# Designing a minibinder against an SprT-like domain-containing protein

Target, an SprT-like domain-containing protein from Eubacteriales (possibly one domain of it): MRDLLKYAAECMAGLDRLGIRYAKDVRFTVNARATSRLGLCRKKGSQYEIEISHLLLDERTPEESLKNTLCHELLHTCYGCMKHTGRWKAYAERVNAAYGLNIKRAAAAGDREIPEELLPKANYLVRCESCGTEYGRQKLSPLIQHPERYRCGKCKGKLNRIK

Starting binder, a 78-residue minibinder: EFLRIKEATDSYGGEVYLTFPEGSDEIIEVSEYDDGEYYIYYVISAEYDSDDDIYELELVEYKDGDEYEVYMDVVLNQ

Predicted starting complex, target first:
């Protein structure tokens, strides 16, 4: 497993060289269970926590994926950068250009930072009877237990549990 | 009253689910599923950036008795 704090320090050093000021009091944590939520920055007052999925520390995950995520989330700790527009965007573009990274606001569907072999499969499925779109869940969520309370977001069709 | 669910993709290719009330395009809940759990976020604001085709989400996560602000950009899956 990669050393999260080592990579975080490298990202910070990279921002320092560009003159980009990030928050000094940032806590870095690893989520040992997250497989879809790869990174996020939590803010409470002036305190920040950057949480990284264990999948980004797996040696089979491209190193660039970890760097993109850490720099992305660390930029949120810069003044006025909690939203992905304006200053955050300008900083992300500078980081990408300087270091060959690919920090993005959002990825295209199916364009994942994590190799597919590391991702869990859904244990439960509902499917729209009209358009065939499938919605997967790991647990017996409200959607799986009570699909009759929901409609397909794509076409408003009825949802049926199929697994 | 029914709820609508749309799939979206976050900054890292993660799957995000957006929940809408029937007859409304106002996002009221955001969720992600993960290894037998799913995370639920409550929506403070949701703005659509038509130039980039991105939903800008200002969210709240409740964790360990605390309330945290979280920001997320997502693109709806086709």
């Amino acid at each position: 497993m990669r050393d999260l704090l080592k990579y975080a320090a490298e990202c910070m050093a990279g921002l320092d060289r560009l003159g980009i000021r990030y928050a000094k009091d940032v806590r870095f944590t690893v989520n040992a269970r997250a497989t879809s939520r790869l990174g996020l920055c939590r803010k409470k007052g002036s305190q920040y926590e950057i949480e990284i999925s264990h999948l980004l520390l797996d040696e089979r995950t491209p190193e660039e994926s970890l760097k993109n995520t850490l720099c992305h989330e660390l930029l949120h700790t810069c003044y006025g950068c909690m939203k992905h527009t304006g200053r955050w965007k300008a900083y992300a573009e500078r980081v990408n250009a300087a270091y060959g990274l690919n920090i993005k606001r959002a990825a295209a569907a199916g364009d994942r930072e994590i190799p597919e072999e590391l991702l869990p499969k859904a244990n439960y499925l509902v499917r729209c009877e009209s358009c065939g779109t499938e919605y997967g869940r790991q647990k017996l969520s409200p959607l799986i237990q009570h699909p009759e309370r929901y409609r397909c977001g794509k076409c408003k069709g009825k949802l049926n549990r199929i697994k | 009253e029914f709820l609508r669910i749309k799939e979206a993709t976050d900054s890292y290719g993660g799957e995000v689910y957006l929940t809408f009330p029937e007859g409304s395009d106002e996002i009221i809940e955001v969720s992600e599923y993960d290894d037998g759990e799913y995370y639920i976020y409550y929506v403070i604001s949701a703005e659509y950036d038509s130039d980039d085709d991105i939903y800008e989400l200002e969210l709240v996560e409740y964790k360990d008795g605390d309330e945290y602000e979280v920001y997320m950009d997502v693109v709806l899956n086709q």

Every structure and every binding effect described here was computed; nothing was measured.

## V75I

Predicted binding after V75I was about the same as for the starting design, the first reference. Position 75 lies on the binder's last strand, where V75 packed against the target's A106. I75 kept that contact. Both side chains are aliphatic and differ little in size, which probably explains the small effect. Elsewhere, the binder's Y17 gained a hydrogen bond to the target's R137, while F2 lost its contact with R149 and L3 its contact with Y150. The reference stayed as it was.

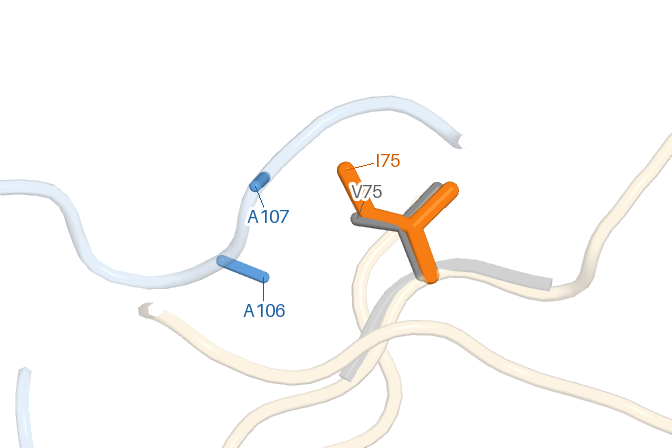
V75I on the binder's last strand, with the old side chain in gray, the new one in orange and the target's A106 and A107 in blue. Dashes in these pictures mark polar contacts in a single prediction; the text goes by what most predictions agree on, which may be fewer bonds.

## F2M

With F2M introduced into the binder, binding to the target was predicted to stay about the same. F2 sits in the loop at the binder's start, and its ring lay against the target's R149 and R151. M2 made no lasting contact with the target. Losing both contacts without a predicted penalty suggests that this aromatic side chain contributed little. The candidate was not carried forward.

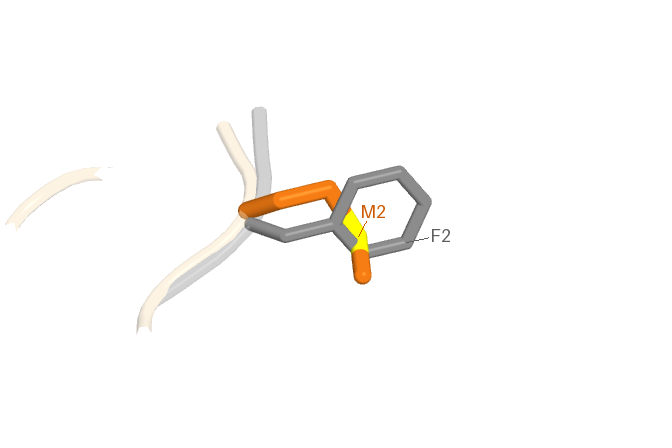
F2M, with the old binder laid onto the new pose; no target residue is close enough to be drawn.

## S11Y

S11Y was predicted to weaken binding to the target. S11, in a loop, used its side chain to hydrogen-bond to the backbone of the target's R105. Y11 gave up that bond but packed against H72, I103, K104, R105 and A106. At the same time, the binder's neighboring T9 lost its packing on A107, A108 and A109. The larger ring may have cost more in the surrounding fit than its own contacts returned. The reference kept S11.

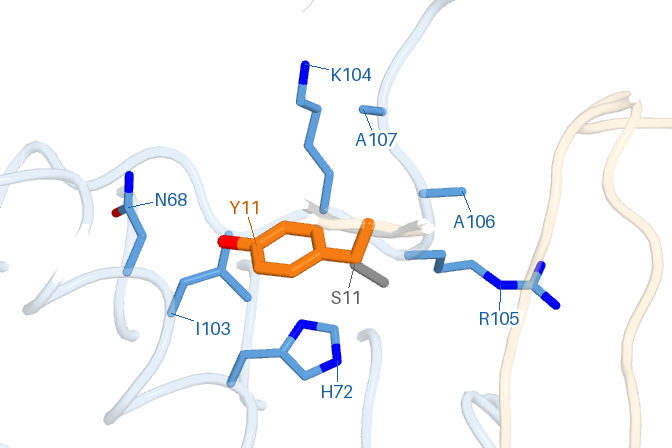
S11Y beside the target's N68, H72, I103, K104, R105, A106 and A107.

## K6Y

Judged against the reference, K6Y conferred no real change in predicted binding. K6, on the first strand, packed against the target's G153. Y6 stayed there and added a side-chain hydrogen bond to the backbone of G153. Elsewhere the binder's Y17 gained a hydrogen bond to R137 and D66 gained packing on K44, while I5 lost contact with L143 and V75 with A106. These gains and losses may have offset one another. The reference kept K6.

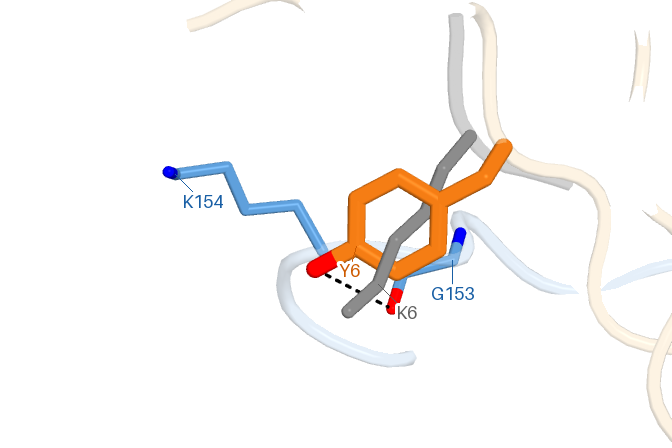
K6Y beside the target's G153 and K154.

## Y12H

Binding after Y12H was predicted to be stronger. Y12 sat in a loop, packed among the target's L38, G39, T69, H72 and E113. It was hydrogen-bonded to E73, and its backbone paired with that of E113. H12 kept the packing on L38, G39, T69 and H72 and the hydrogen bond to E73, but lost both interactions with E113. Histidine is a smaller ring that remains polar, so it may suit this site beside an acidic residue better. The binder's E32 also gained a salt bridge with R37, so the local change may not be the whole story. The candidate with H12 became the new reference.

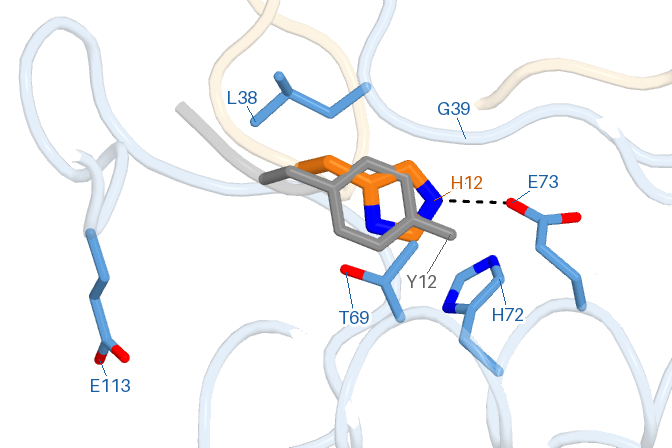
Y12H beside the target's L38, G39, T69, H72, E73 and E113.

## I5V

If I5V was introduced into the binder, the prediction was that binding would stay about the same. I5 lies on the first strand, where it packed against the target's Y150 while its backbone paired with R151 and G153. V5 kept all of this and also touched L143. Valine is only slightly smaller and just as nonpolar, a likely reason for the small effect. The binder's E32 lost its salt bridge with R37, without a predicted net cost. I5 remained in the reference.

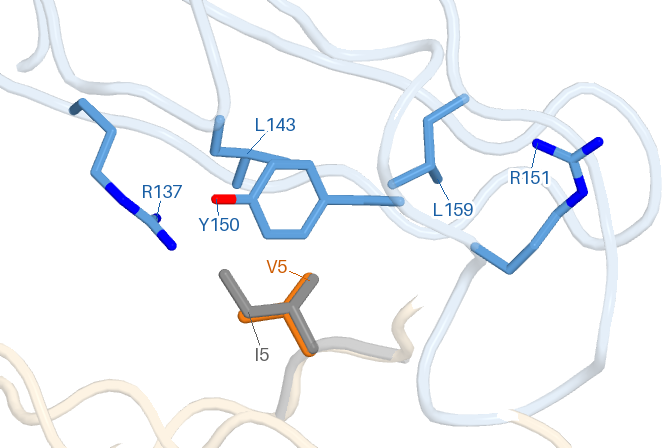
I5V beside the target's R137, L143, Y150, R151 and L159.

## E56I

E56I left predicted binding to the target essentially unchanged. On the fifth strand, E56 formed a salt bridge with the target's R105. I56 cannot carry that charge, and it made only marginal contact with T85 and R105. Nearby, the binder's I54 gained packing on A106. Other acidic binder residues, such as D49, also reach R105, so the loss of one partner may have been covered by the rest. The reference kept E56.

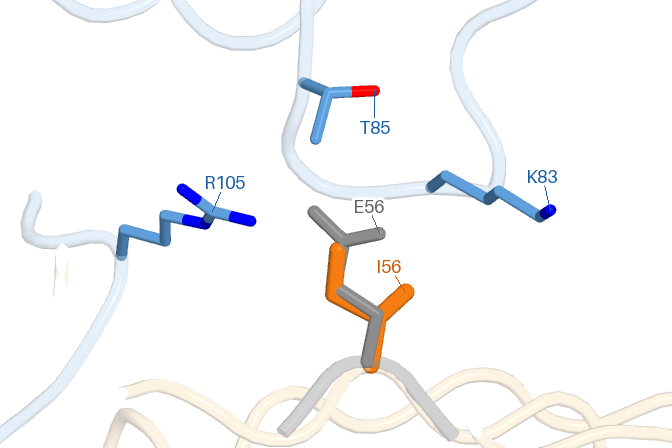
E56I beside the target's K83, T85 and R105.

## D49E

Measured against the reference, D49E brought no clear change in computed binding. D49, on the fourth strand, formed a salt bridge with the target's R105, and E49 formed the same one. The two side chains carry the same negative charge and differ only in length, which fits the outcome. The binder's E32 lost its salt bridge with R37 in this model as well. D49 stayed in place.

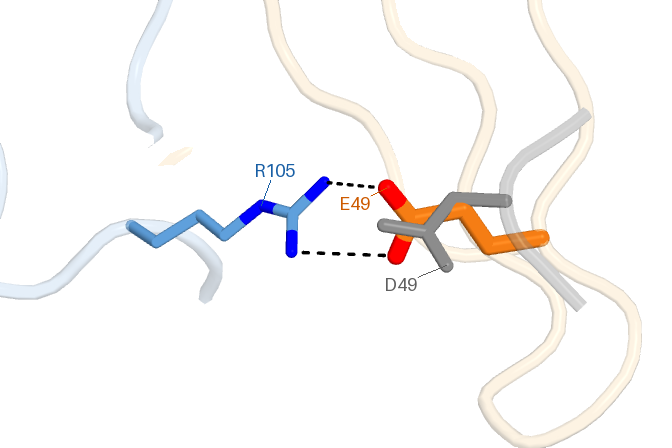
D49E beside the target's R105.

## G14N

Binding after G14N was predicted to be much weaker. G14, on the second strand, came only marginally close to the target's S36. N14 did far more on paper: its side chain hydrogen-bonded to the backbone of S36 and L38, and it packed against S36, R37 and L38. The neighboring E15, however, lost its backbone hydrogen bond to S36. That single loss hardly accounts for so large a drop. Glycine has no side chain, so there may be no room here for one, but the contacts do not settle it. The reference kept G14.

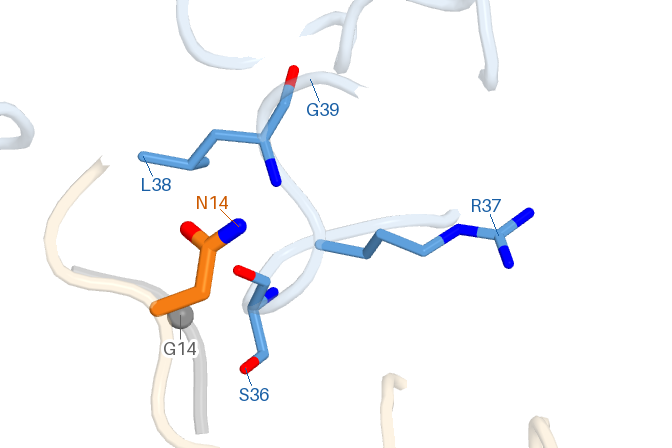
G14N beside the target's S36, R37, L38 and G39.

## Y33E

With Y33E introduced into the binder, binding to the target was predicted to improve. Y33, on the third strand, packed against the target's R137 and S141. E33 held on to R137, exchanged S141 for Q138, and added side-chain hydrogen bonds to the backbone of Q138 and K139. A negative charge beside R137 and K139 is a plausible advantage over a neutral ring. The binder's Y38 picked up the packing on S141, while Y17 lost its hydrogen bond to R137. The reference now carried both H12 and E33.

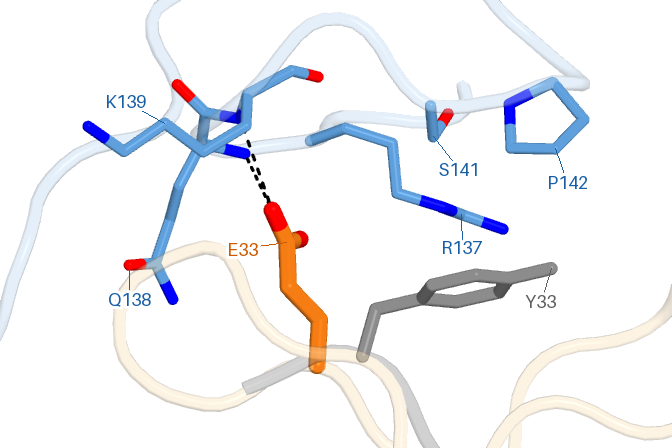
Y33E beside the target's R137, Q138, K139, S141 and P142.

## H12I

H12I was predicted to weaken binding to the target. This candidate returned to the loop position already changed by Y12H. I12 still packed on the target's L38, G39 and T69, but it lost H72 and the hydrogen bond to E73. An aliphatic side chain cannot replace that polar interaction, a likely part of the cost. Around it, the binder's T9 lost packing on A107 and A108, and S11 exchanged its hydrogen bond to the backbone of R105 for one to H72. H12 stayed.

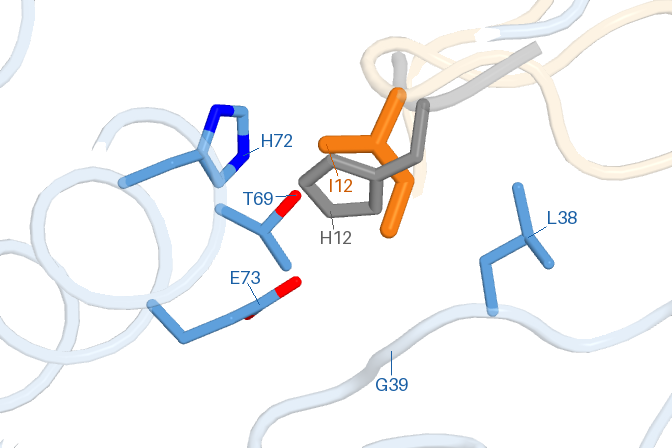
H12I beside the target's L38, G39, T69, H72 and E73.

## Y71S

Judged against the reference, Y71S conferred no appreciable change in predicted binding. Y71, on the last strand, packed against the target's M82 and K83. S71 kept only M82, adding a side-chain hydrogen bond to its backbone. The binder's E58 moved into contact with K83 and formed a salt bridge with it, which may have made up for the lost ring. E15 also gained a salt bridge with R112, and D34 lost its hydrogen bond to T35. Y71 was retained.

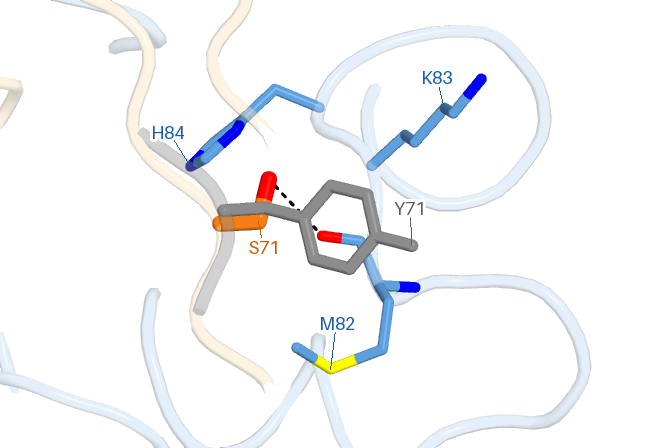
Y71S beside the target's M82, K83 and H84.

## H12M

Binding after H12M was predicted to be weaker. M12 kept all the packing of H12, on the target's L38, G39, T69 and H72, but not the hydrogen bond to E73. Because the packing survived, the missing polar interaction is the more likely cause, in line with H12I. The binder's T9 also lost its contact with A108, while E56 gained packing on R105. The reference still carried H12.

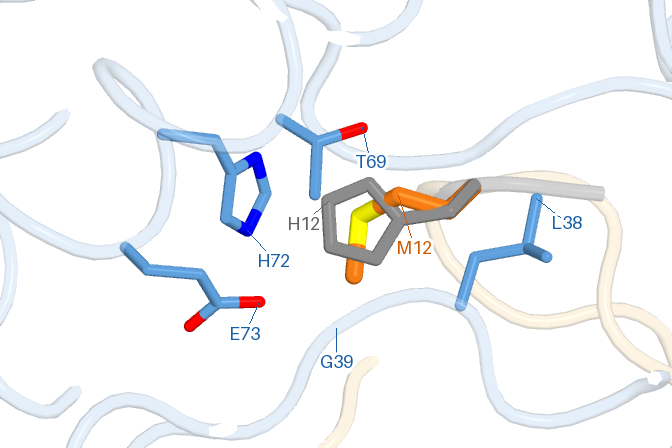
H12M beside the target's L38, G39, T69, H72 and E73.

## E22R

If E22R was introduced into the binder, binding to the target was predicted to weaken. E22 lies in a loop and only grazed the target's K156; R22 settled into no lasting contact at all. Reversing the charge near a lysine could be unfavorable, though that is only an inference. The visible losses were at the binder's start: F2 no longer packed on R151, and L3 lost its backbone pairing with R149 and its packing on Y150. The reference kept E22.

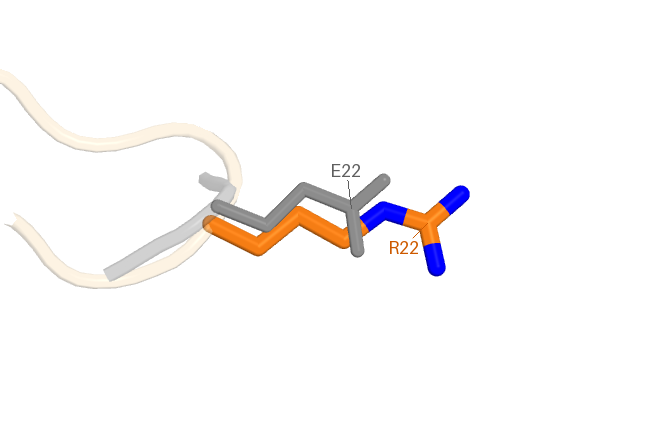
E22R, with the old binder laid onto the new pose; no target residue is close enough to be drawn.

## H12Y

H12Y was predicted to weaken binding to the target. This substitution restored the tyrosine of the starting design, now alongside E33. Y12 kept the packing of H12 and the hydrogen bond to E73. It added a hydrogen bond to H72 and regained both the packing and the backbone pairing with E113. More contacts therefore came with weaker predicted binding, and the contacts do not explain why. The result does agree with Y12H, which ran the other way. H12 remained.

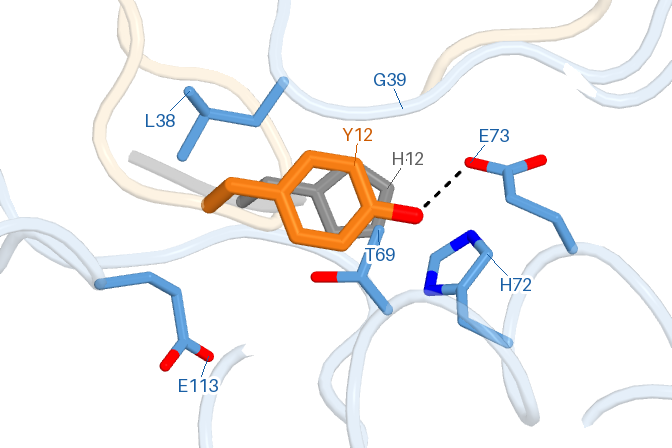
H12Y beside the target's L38, G39, T69, H72, E73 and E113.

## D34N

Judged against the reference, D34N conferred improved predicted binding to the target. D34, on the third strand, packed on the target's A34, T35 and S36. Its side chain hydrogen-bonded to the backbone of T35, S36 and R37, and to the side chain of T35. N34 kept the three bonds to the backbone and the packing on A34 and S36, but lost both contacts with the T35 side chain. Asparagine is about the same size and polar but uncharged, so this spot may favor hydrogen bonding without a negative charge. The surrounding changes were mixed: the binder's D35 gained a backbone hydrogen bond to T35, while I5 lost its backbone pairing with R151. The reference now held H12, E33 and N34.

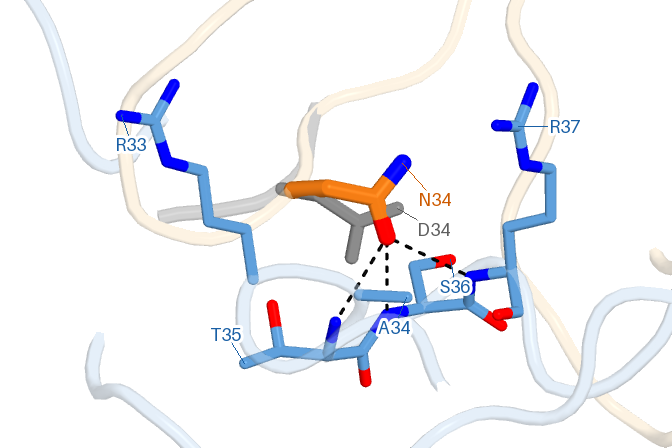
D34N beside the target's R33, A34, T35, S36 and R37.

## F2I

Binding after F2I was predicted to be about the same. I2 kept the contacts of F2 with the target's R149 and R151. Together with F2M, this suggests that the loop position does not depend on an aromatic ring. Nearby, the binder's I5 regained its backbone pairing with R151 but lost its packing on Y150, and V75 lost A106. F2 was retained.

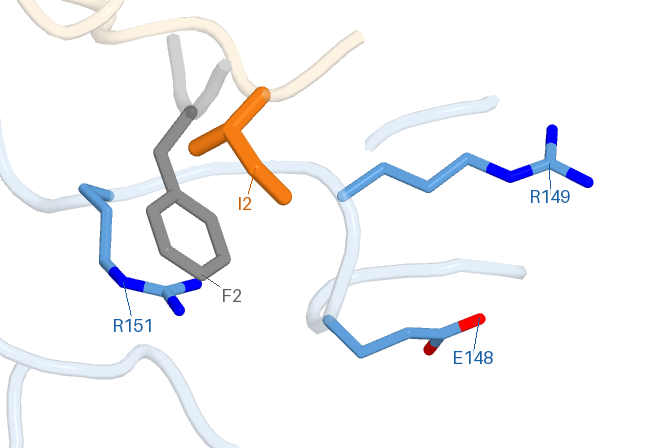
F2I beside the target's E148, R149 and R151.

## The overall best design

The best design combined Y12H, Y33E and D34N, and its predicted binding was far stronger than that of the starting design.

Best binder: EFLRIKEATDSHGGEVYLTFPEGSDEIIEVSEENDGEYYIYYVISAEYDSDDDIYELELVEYKDGDEYEVYMDVVLNQ

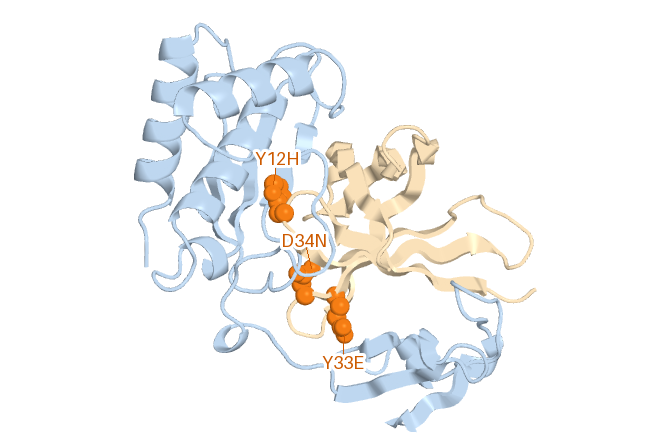
The whole complex, with the target in pale blue, the binder in pale orange and the side chains that differ from the start as orange spheres.

## What this target wants from a binder

The predictions favor a polar, compact ring at binder position 12, packed among the target's L38, G39, T69 and H72 and bonded to E73. Histidine was preferred there to tyrosine, isoleucine and methionine. The hydrogen bond to E73 seems to matter but is not sufficient, since tyrosine made it too.

On the third strand, they favor side chains that reach the target's backbone: glutamate at 33, facing Q138 and K139, and asparagine at 34, facing T35, S36 and R37. Charge appears to help at the first and not at the second, though only one replacement was tried at each.

Much of the remaining interface sets acidic binder residues against basic target residues, with D49, D52, E56 and D73 around R105, and E61 near R37 and R42. This network looks tolerant: D49E and E56I changed little. So did the substitutions tried at positions 2, 5, 6, 71 and 75, which makes these less promising places to seek large gains.

The predictions advise against adding a side chain at G14, placing a bulky ring at S11, or reversing the charge at E22. They also caution against counting contacts: G14N, S11Y and H12Y all gained some locally, yet were predicted to bind less well.